The target is a methyl-accepting transducer domain-containing protein from a Candidatus Lokiarchaeota archaeon, possibly just one domain of it: MQIITNISDQTNLLALNASIEAGRAGEQGRGFAVVADEVRKLAEESKSAVRETNDKIRNVISKINSSFSSMEGISAPAEQQTASMEEVTATAHKLGTLAEGLKNSLKSDR

The starting design is a 68-residue minibinder: SSARDQLDELSKGVAKEKKKVKKALKDNPDNDNLKEVIDDLEDIEDILESLKTGKGGPSQLDVAAFLS

Predicted complex (target, then binder):
Amino acid sequence: MQIITNISDQTNLLALNASIEAGRAGEQGRGFAVVADEVRKLAEESKSAVRETNDKIRNVISKINSSFSSMEGISAPAEQQTASMEEVTATAHKLGTLAEGLKNSLKSDR
Amino acid sequence: SSARDQLDELSKGVAKEKKKVKKALKDNPDNDNLKEVIDDLEDIEDILESLKTGKGGPSQLDVAAFLS
């Protein structure tokens, strides 16, 4: 949390720096390298946030599965609880697929 | 971009899943795991919002995808 978690602010500052360095056309090589390194760091932080999201969704799926397992053996309320948890579980797996797809979009960018 | 489209789909899915888990918690109020799931989904929403943030500029996710 105290580490910069506002990736939007970093991107805005980087865009401003890129604009300033572009205006200094005669020293493009040095200024551009500084901006490129900052963009690279922002890209790595974004990829890390996506990996964290993927891991958290996997944990959510695990907790939902545990909730489903702990509901076994209950009477008629268990049948409604089971139906509700099956729906939650199915959509949680869709989230896992979406999160994996997002992560792979950042890896396969070549 | 594909990454932005997938981020949008994931954000919508997380919001929908949070609503479904809240309904399931009403039907199963003693299930502490579902309370934890709601907290986790809220954390995920915060992360995804940070990735989506842009005041009219490209998102951080678009920058990451462009450079990857």

The site is helical. Binder helix 1 follows target residues E87 to S105, helix 2 lies mainly along target S46 to S67, and helix 3 reaches target I7, A43 and L106. All structures and outcomes here are computed, so experiments could tell a different story. Edits name binder residues, and each variant is compared with the parent sequence, the best design so far.

The N33L+I47T+Q60H variant is predicted to bind the target far worse. In the parent, I47 rests against target A49, E52 and K56, Q60 hydrogen-bonds to target I7 and T11, and N33 is peripheral. Smaller, polar threonine may cover the I47 site poorly, but the variant cannot be placed reliably, and no edit can be singled out.

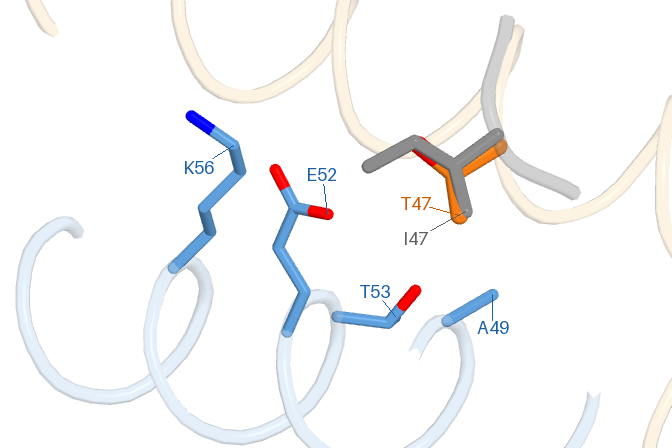
I47T near target A49, E52 and K56, overlaid on the parent's pose, with the old side chain gray, the new one orange and target residues blue. Dashes in these pictures mark polar contacts in a single prediction; the text goes by what most predictions agree on, which may be fewer bonds.

The L7V+V37R+D40Y variant, modelled with the target, seems a much weaker binder. Its position is uncertain. Parent L7 meets target L102, V37 sits among target V60, K63 and I64, and D40 forms a salt bridge with that lysine. Putting arginine beside the lysine while removing an acidic partner is a plausible cost.

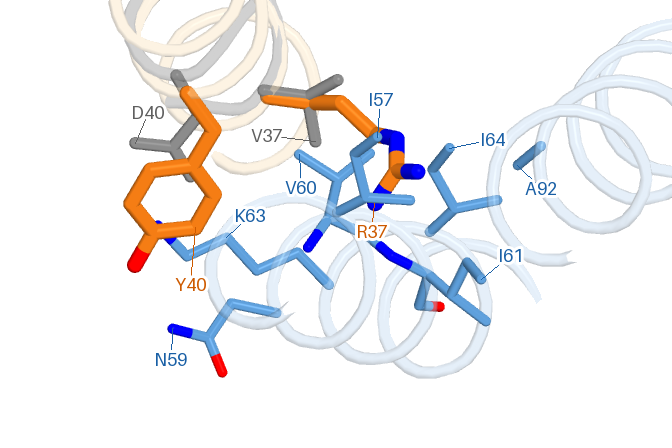
V37R+D40Y on the parent's pose, near target V60, K63 and I64.

Relative to the parent sequence, Q6I+N31D+A64L makes the predicted interaction stronger. In helix 1, I6 gives up glutamine's hydrogen bonds to target L102 and S105 but adds contact with target L98. In helix 3, L64 keeps alanine's neighbors, target A43 and L106, and extends to target S46 and K47. Loop residue D31 preserves the hydrogen bond to target S67. Broader nonpolar contact may explain the gain, though the edits are not separated. All three are carried forward.

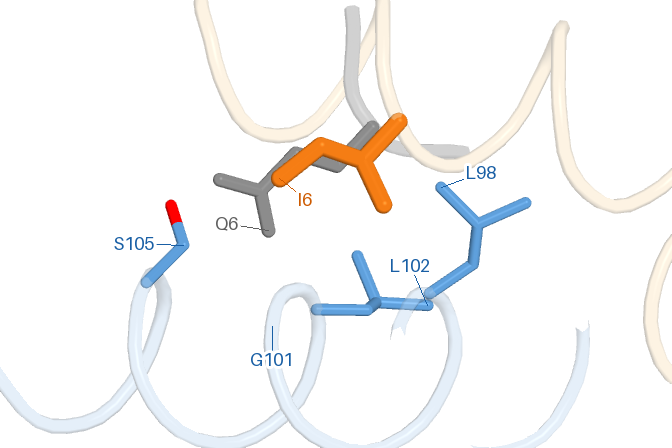
Q6I beside target L98, G101, L102 and S105.

The E9Q+L48S+L61F variant is expected to bind worse. Q9 still meets target L98, while S48 loses a marginal contact with target T53. F61 lies against target I7, whereas leucine met target L106. The binder shifts, drawing its L10 away from target L98 and A99, perhaps to accommodate the aromatic ring.

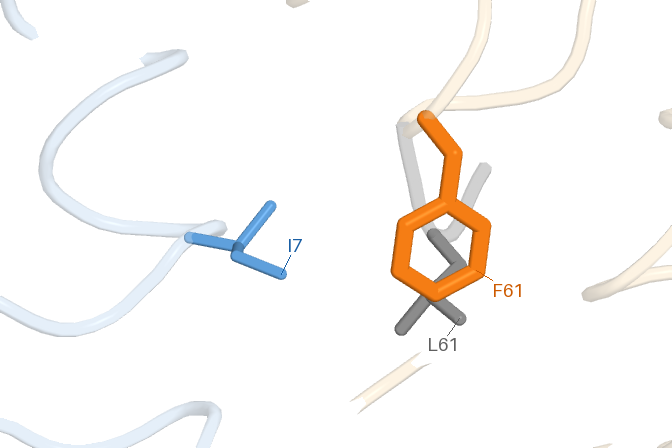
L61F near target I7, with the parent overlaid on the new pose.

Modelled in complex, the L10A+I47Y variant appears a far weaker binder. No dependable pose emerges. Parent L10 spans target L95, L98 and A99, a nonpolar patch that alanine is probably too short to cover. Tyrosine may also be too bulky for the I47 site on helix 2.

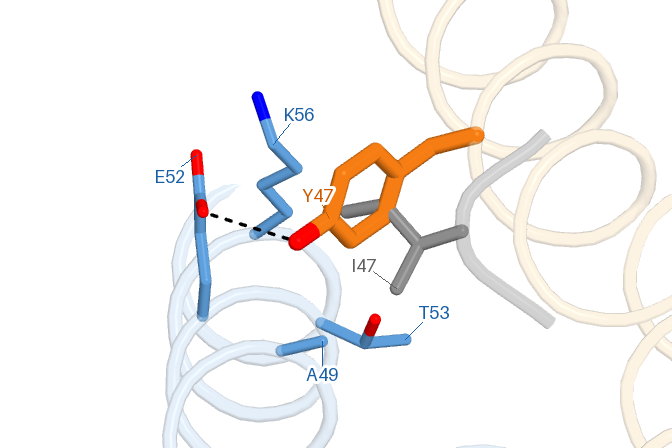
I47Y with target A49, E52, T53 and K56.

Compared with the parent sequence, I6L+D62E leaves predicted binding about the same. L6 retains target G101 and L102 but misses target L98, and neither acid at binder position 62 makes a lasting contact. Leucine seems an adequate substitute here, but the parent is kept.

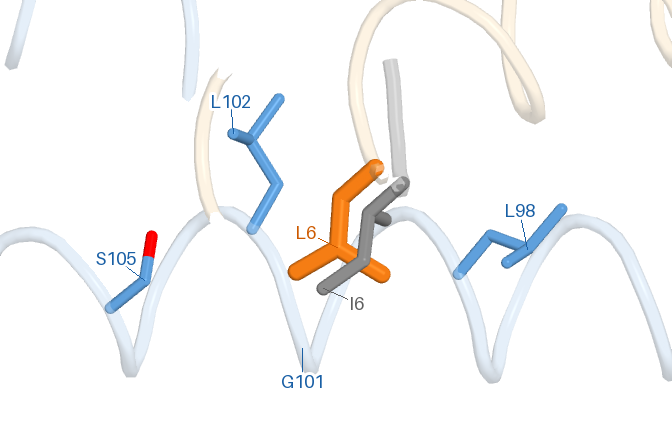
I6L beside target L98, G101 and L102.

The E36D+P58E+F66A variant is predicted to bind about as well as the parent. The shorter D36 still touches target K63 but loses the salt bridge, suggesting that this pairing is dispensable, perhaps because binder D40 also supplies one. Binder positions 58 and 66 have no consistent target partner before or after. These edits are not retained.

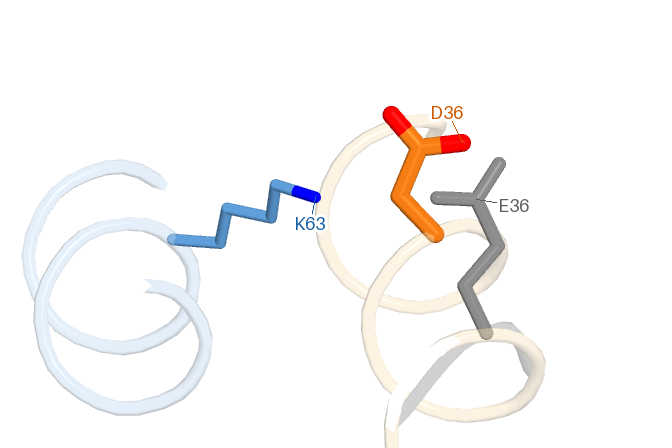
E36D next to target K63.

The E17I+L64W+F66I variant looks a much weaker binder when modelled. Parent E17 hydrogen-bonds to target T91 and lies along target A92 and L95. The binder moves, and neither I17 nor W64 holds a contact. Tryptophan may overfill the space that L64 occupied, and branched isoleucine lacks glutamate's reach. Position 66 stays off the interface.

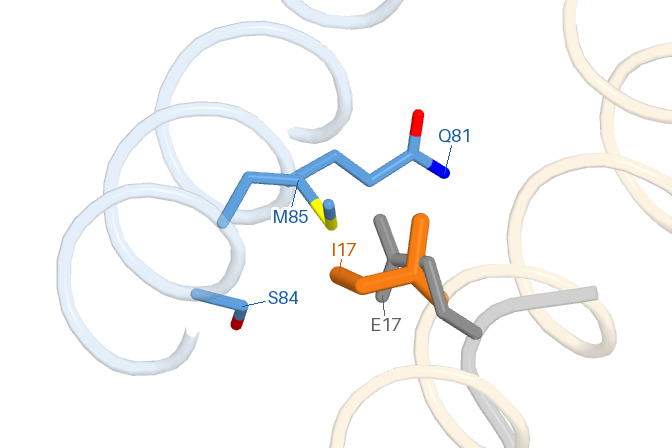
E17I with target Q81, S84 and M85, the parent overlaid on the new pose.

Relative to the parent sequence, A3I+S59G+L67K greatly weakens the computed interaction. A3 only grazed target L102, S105 and L106, whereas I3 meets target I7 in a displaced pose. K67 loses leucine's contact with target V39, and loop position 59 remains unengaged. Extra bulk at position 3 or a charge facing valine could be responsible.

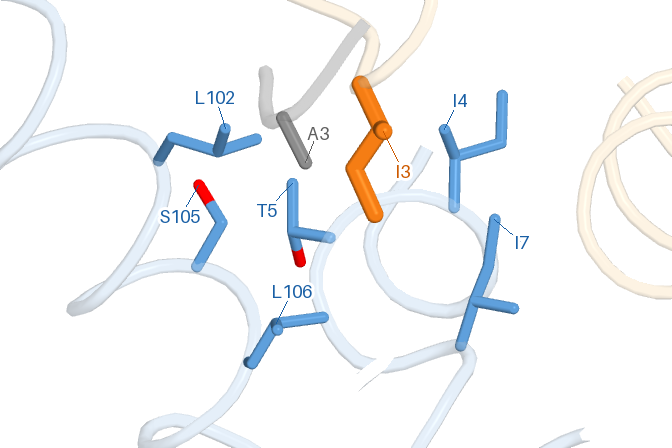
A3I with target I7, L102, S105 and L106.

The K20L+Q60P variant is predicted to bind better. L20 gives up lysine's salt bridge with target E87 but lies against both that residue and target T91. P60 keeps a backbone hydrogen bond to target S46 while shedding glutamine's other contacts there. Binder A3 now reaches target L106, and binder E17 gains target V88 while losing its hydrogen bond to target T91. Proline may suit the start of helix 3, and leucine may fit threonine's methyl group, but their contributions cannot be separated. This becomes the parent sequence.

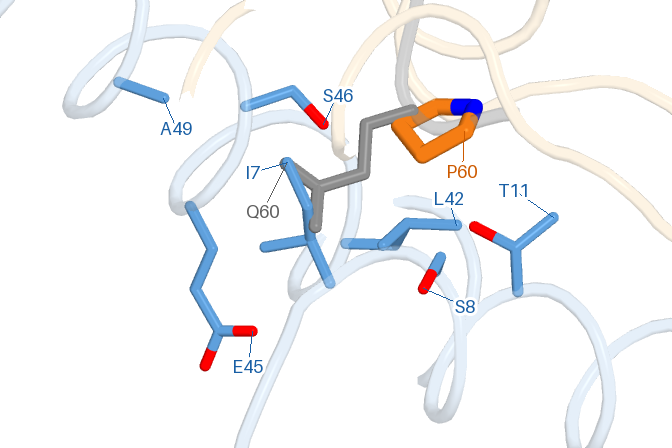
Q60P near target I7, T11, L42 and S46.

In the modelled complex, the I47R+L51F variant seems a far weaker binder. R47 forms a salt bridge with target E52, but leaves target A49 and brings positive charge close to target K56. F51 keeps target V50 and trades target S46 and A49 for L106. The new charge pair apparently cannot offset the repulsion and altered fit of helix 2.

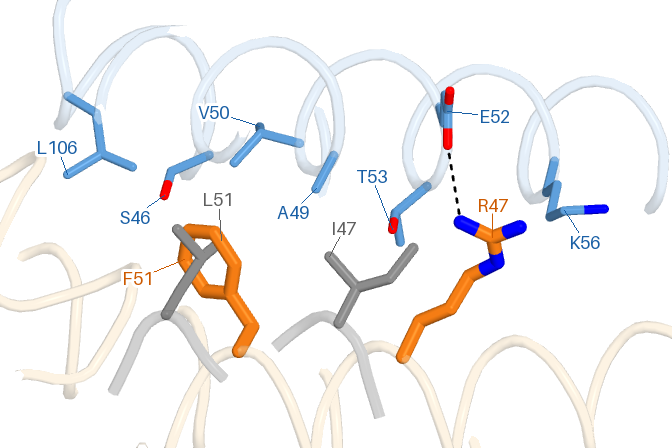
I47R+L51F among target A49, V50, E52, K56 and L106.

Against the parent sequence, K19R+L67F makes the predicted interaction much weaker. Position 19 remains out of contact, while F67 firms up leucine's faint contact with target V39. Salt bridges appear elsewhere, yet binder A3 and L61 both lose target L106, and binder L20 loses target T91. Those nonpolar contacts may matter more than the added charge pairs.

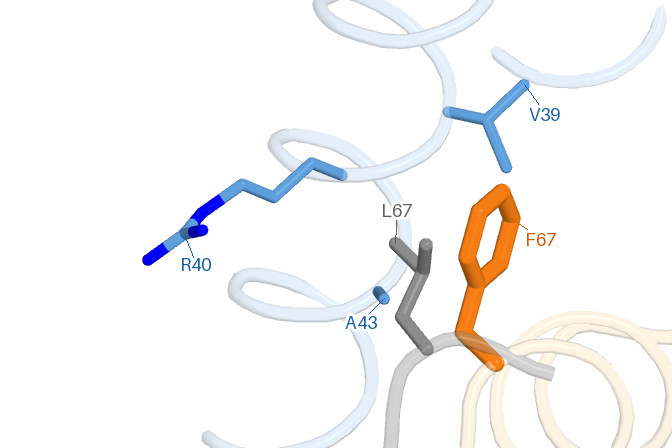
L67F beside target V39, R40 and A43.

The S2K+I6L+S59P variant is expected to bind worse. K2 just brushes target S105, P59 is as unengaged as serine was, and L6 again misses target L98. Binder A3 and L64 also lose target L106 and K47, respectively. Since I6L was tolerated earlier, the loop edits are plausible causes, although the parent has changed since then.

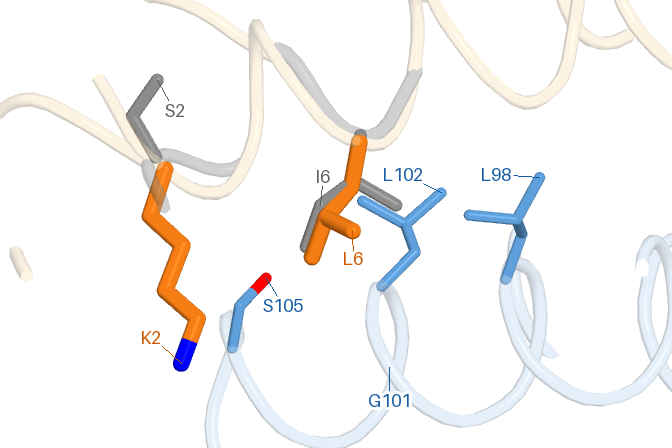
S2K+I6L near target L98, L102 and S105.

The E17T+D27H variant, modelled with the target, appears a much weaker binder. E17 stretches across target V88, T91, A92 and L95, whereas T17 scarcely reaches the last three. H27 keeps target Q81, adding a backbone hydrogen bond to it and a contact with target Q80. As with E17I, losing a long, flexible side chain seems the likelier problem.

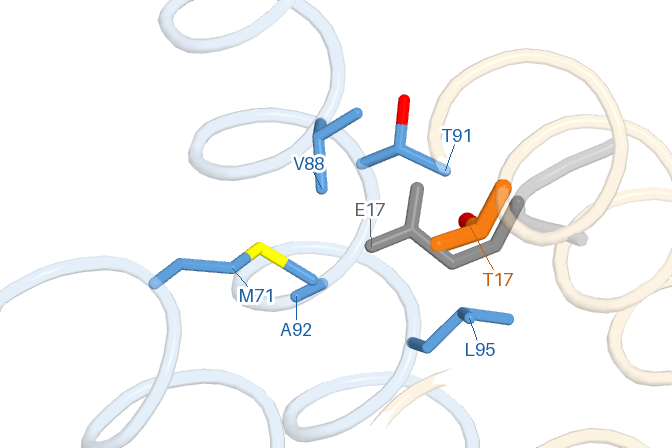
E17T near target V88, T91, A92 and L95, with the parent overlaid on the new pose.

Relative to the parent sequence, K16E+L61I+D62E makes the computed interaction neither stronger nor weaker. I61 preserves leucine's contact with target L106. Positions 16 and 62, previously marginal or unengaged, now place acids near target E87 and D9, respectively. Water may screen these like charges at the interface's edge. The parent is unchanged.

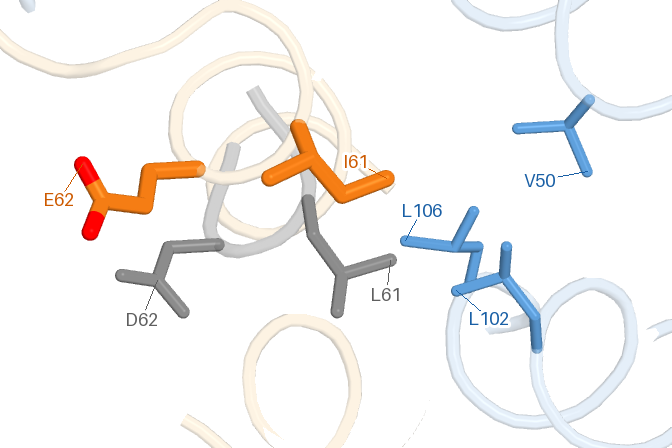
L61I+D62E with target V50, L102 and L106.

The E36D+L51D+A65F variant is predicted to bind far worse. The binder shifts: D51 loses leucine's hold on target S46, A49 and V50, D36 leaves target K63, and F65 lacks alanine's slight contact with target L106. Because E36D was tolerated before, a charge on the largely nonpolar L51 site is the more likely cause.

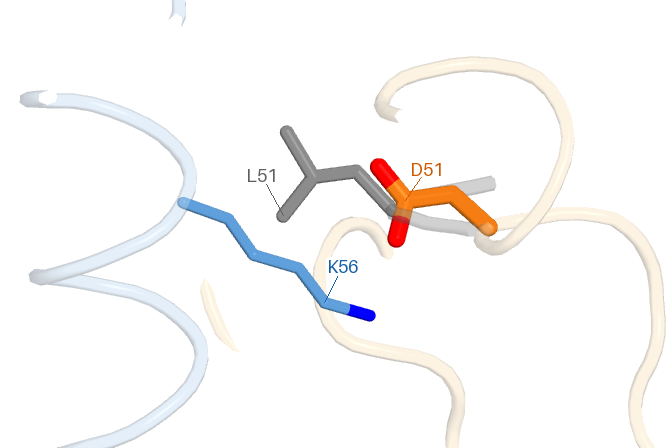
L51D with target K56, the parent overlaid on the new pose.

When modelled, the L20F+N33I+G57K variant seems a far weaker binder. It has no reliable placement, so new contacts cannot explain the result. Parent L20 meets target E87 and T91, N33 meets target K63, and G57 is a loop residue without a target partner. Aromatic bulk, lost polarity or reduced loop flexibility could each contribute.

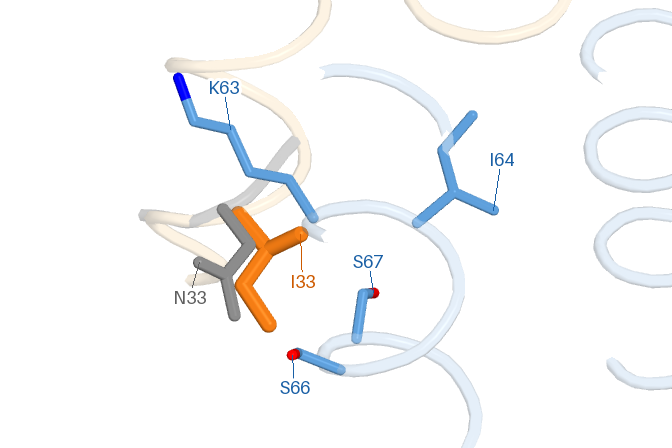
N33I on the parent's pose, near target K63, S66 and S67.

Compared with the parent sequence, A3E+L10H makes the predicted interaction far weaker. Helix 1 relocates, with position 3 moving from target L106 to T91, and position 10 from target L95, L98 and A99 to Q81 and M85. Polar side chains probably suit the original leucine-rich surface poorly.

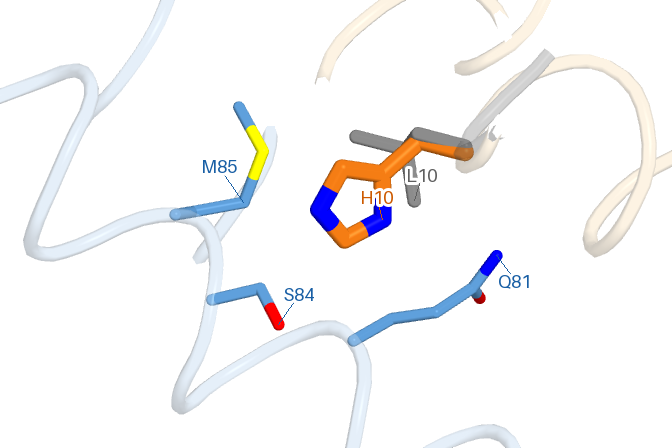
L10H near target Q81, S84 and M85, with the parent overlaid on the new pose.

The best design overall carries Q6I+K20L+N31D+Q60P+A64L and is predicted to bind far better than the start, with a confidently modelled interface: SSARDILDELSKGVAKEKKLVKKALKDNPDDDNLKEVIDDLEDIEDILESLKTGKGGPSPLDVLAFLS

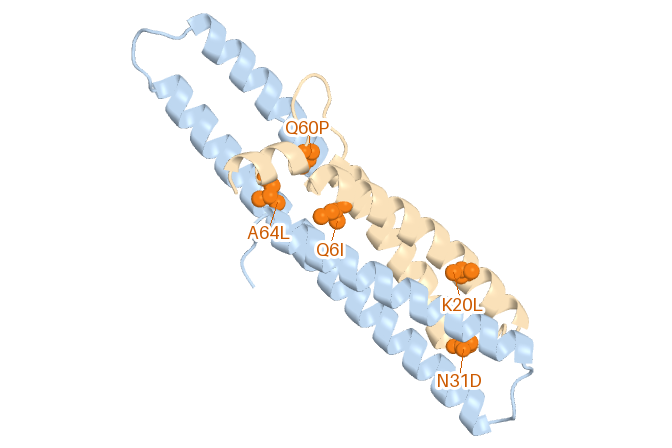
The final complex, with the target pale blue, the binder pale orange and side chains that differ from the start as orange spheres.

The predictions favor medium-sized aliphatic side chains along this target's helices, though edits came in groups and each positional preference is an inference. On binder helix 1, I6, L10 and V14 cover the patch around target L95, L98 and L102, supported by a small A3, a long E17 and leucine at 20. On helix 2, V37, I44, I47 and L51 supply nonpolar contact, while D40 and D43 pair with target K63 and K56, and polar D31 and N33 sit nearby. On helix 3, the models favor proline at 60, leucine or isoleucine at 61, and leucine at 64, the last two positions meeting target L106.

The predictions argue against charges at binder positions 37, 47 and 51, small or polar replacements for L10, and short, branched residues at 17. Variants with aromatic rings at 20, 47, 51, 61, 64 or 67 also fare poorly. An extra salt bridge is not expected to make up for a disturbed nonpolar fit.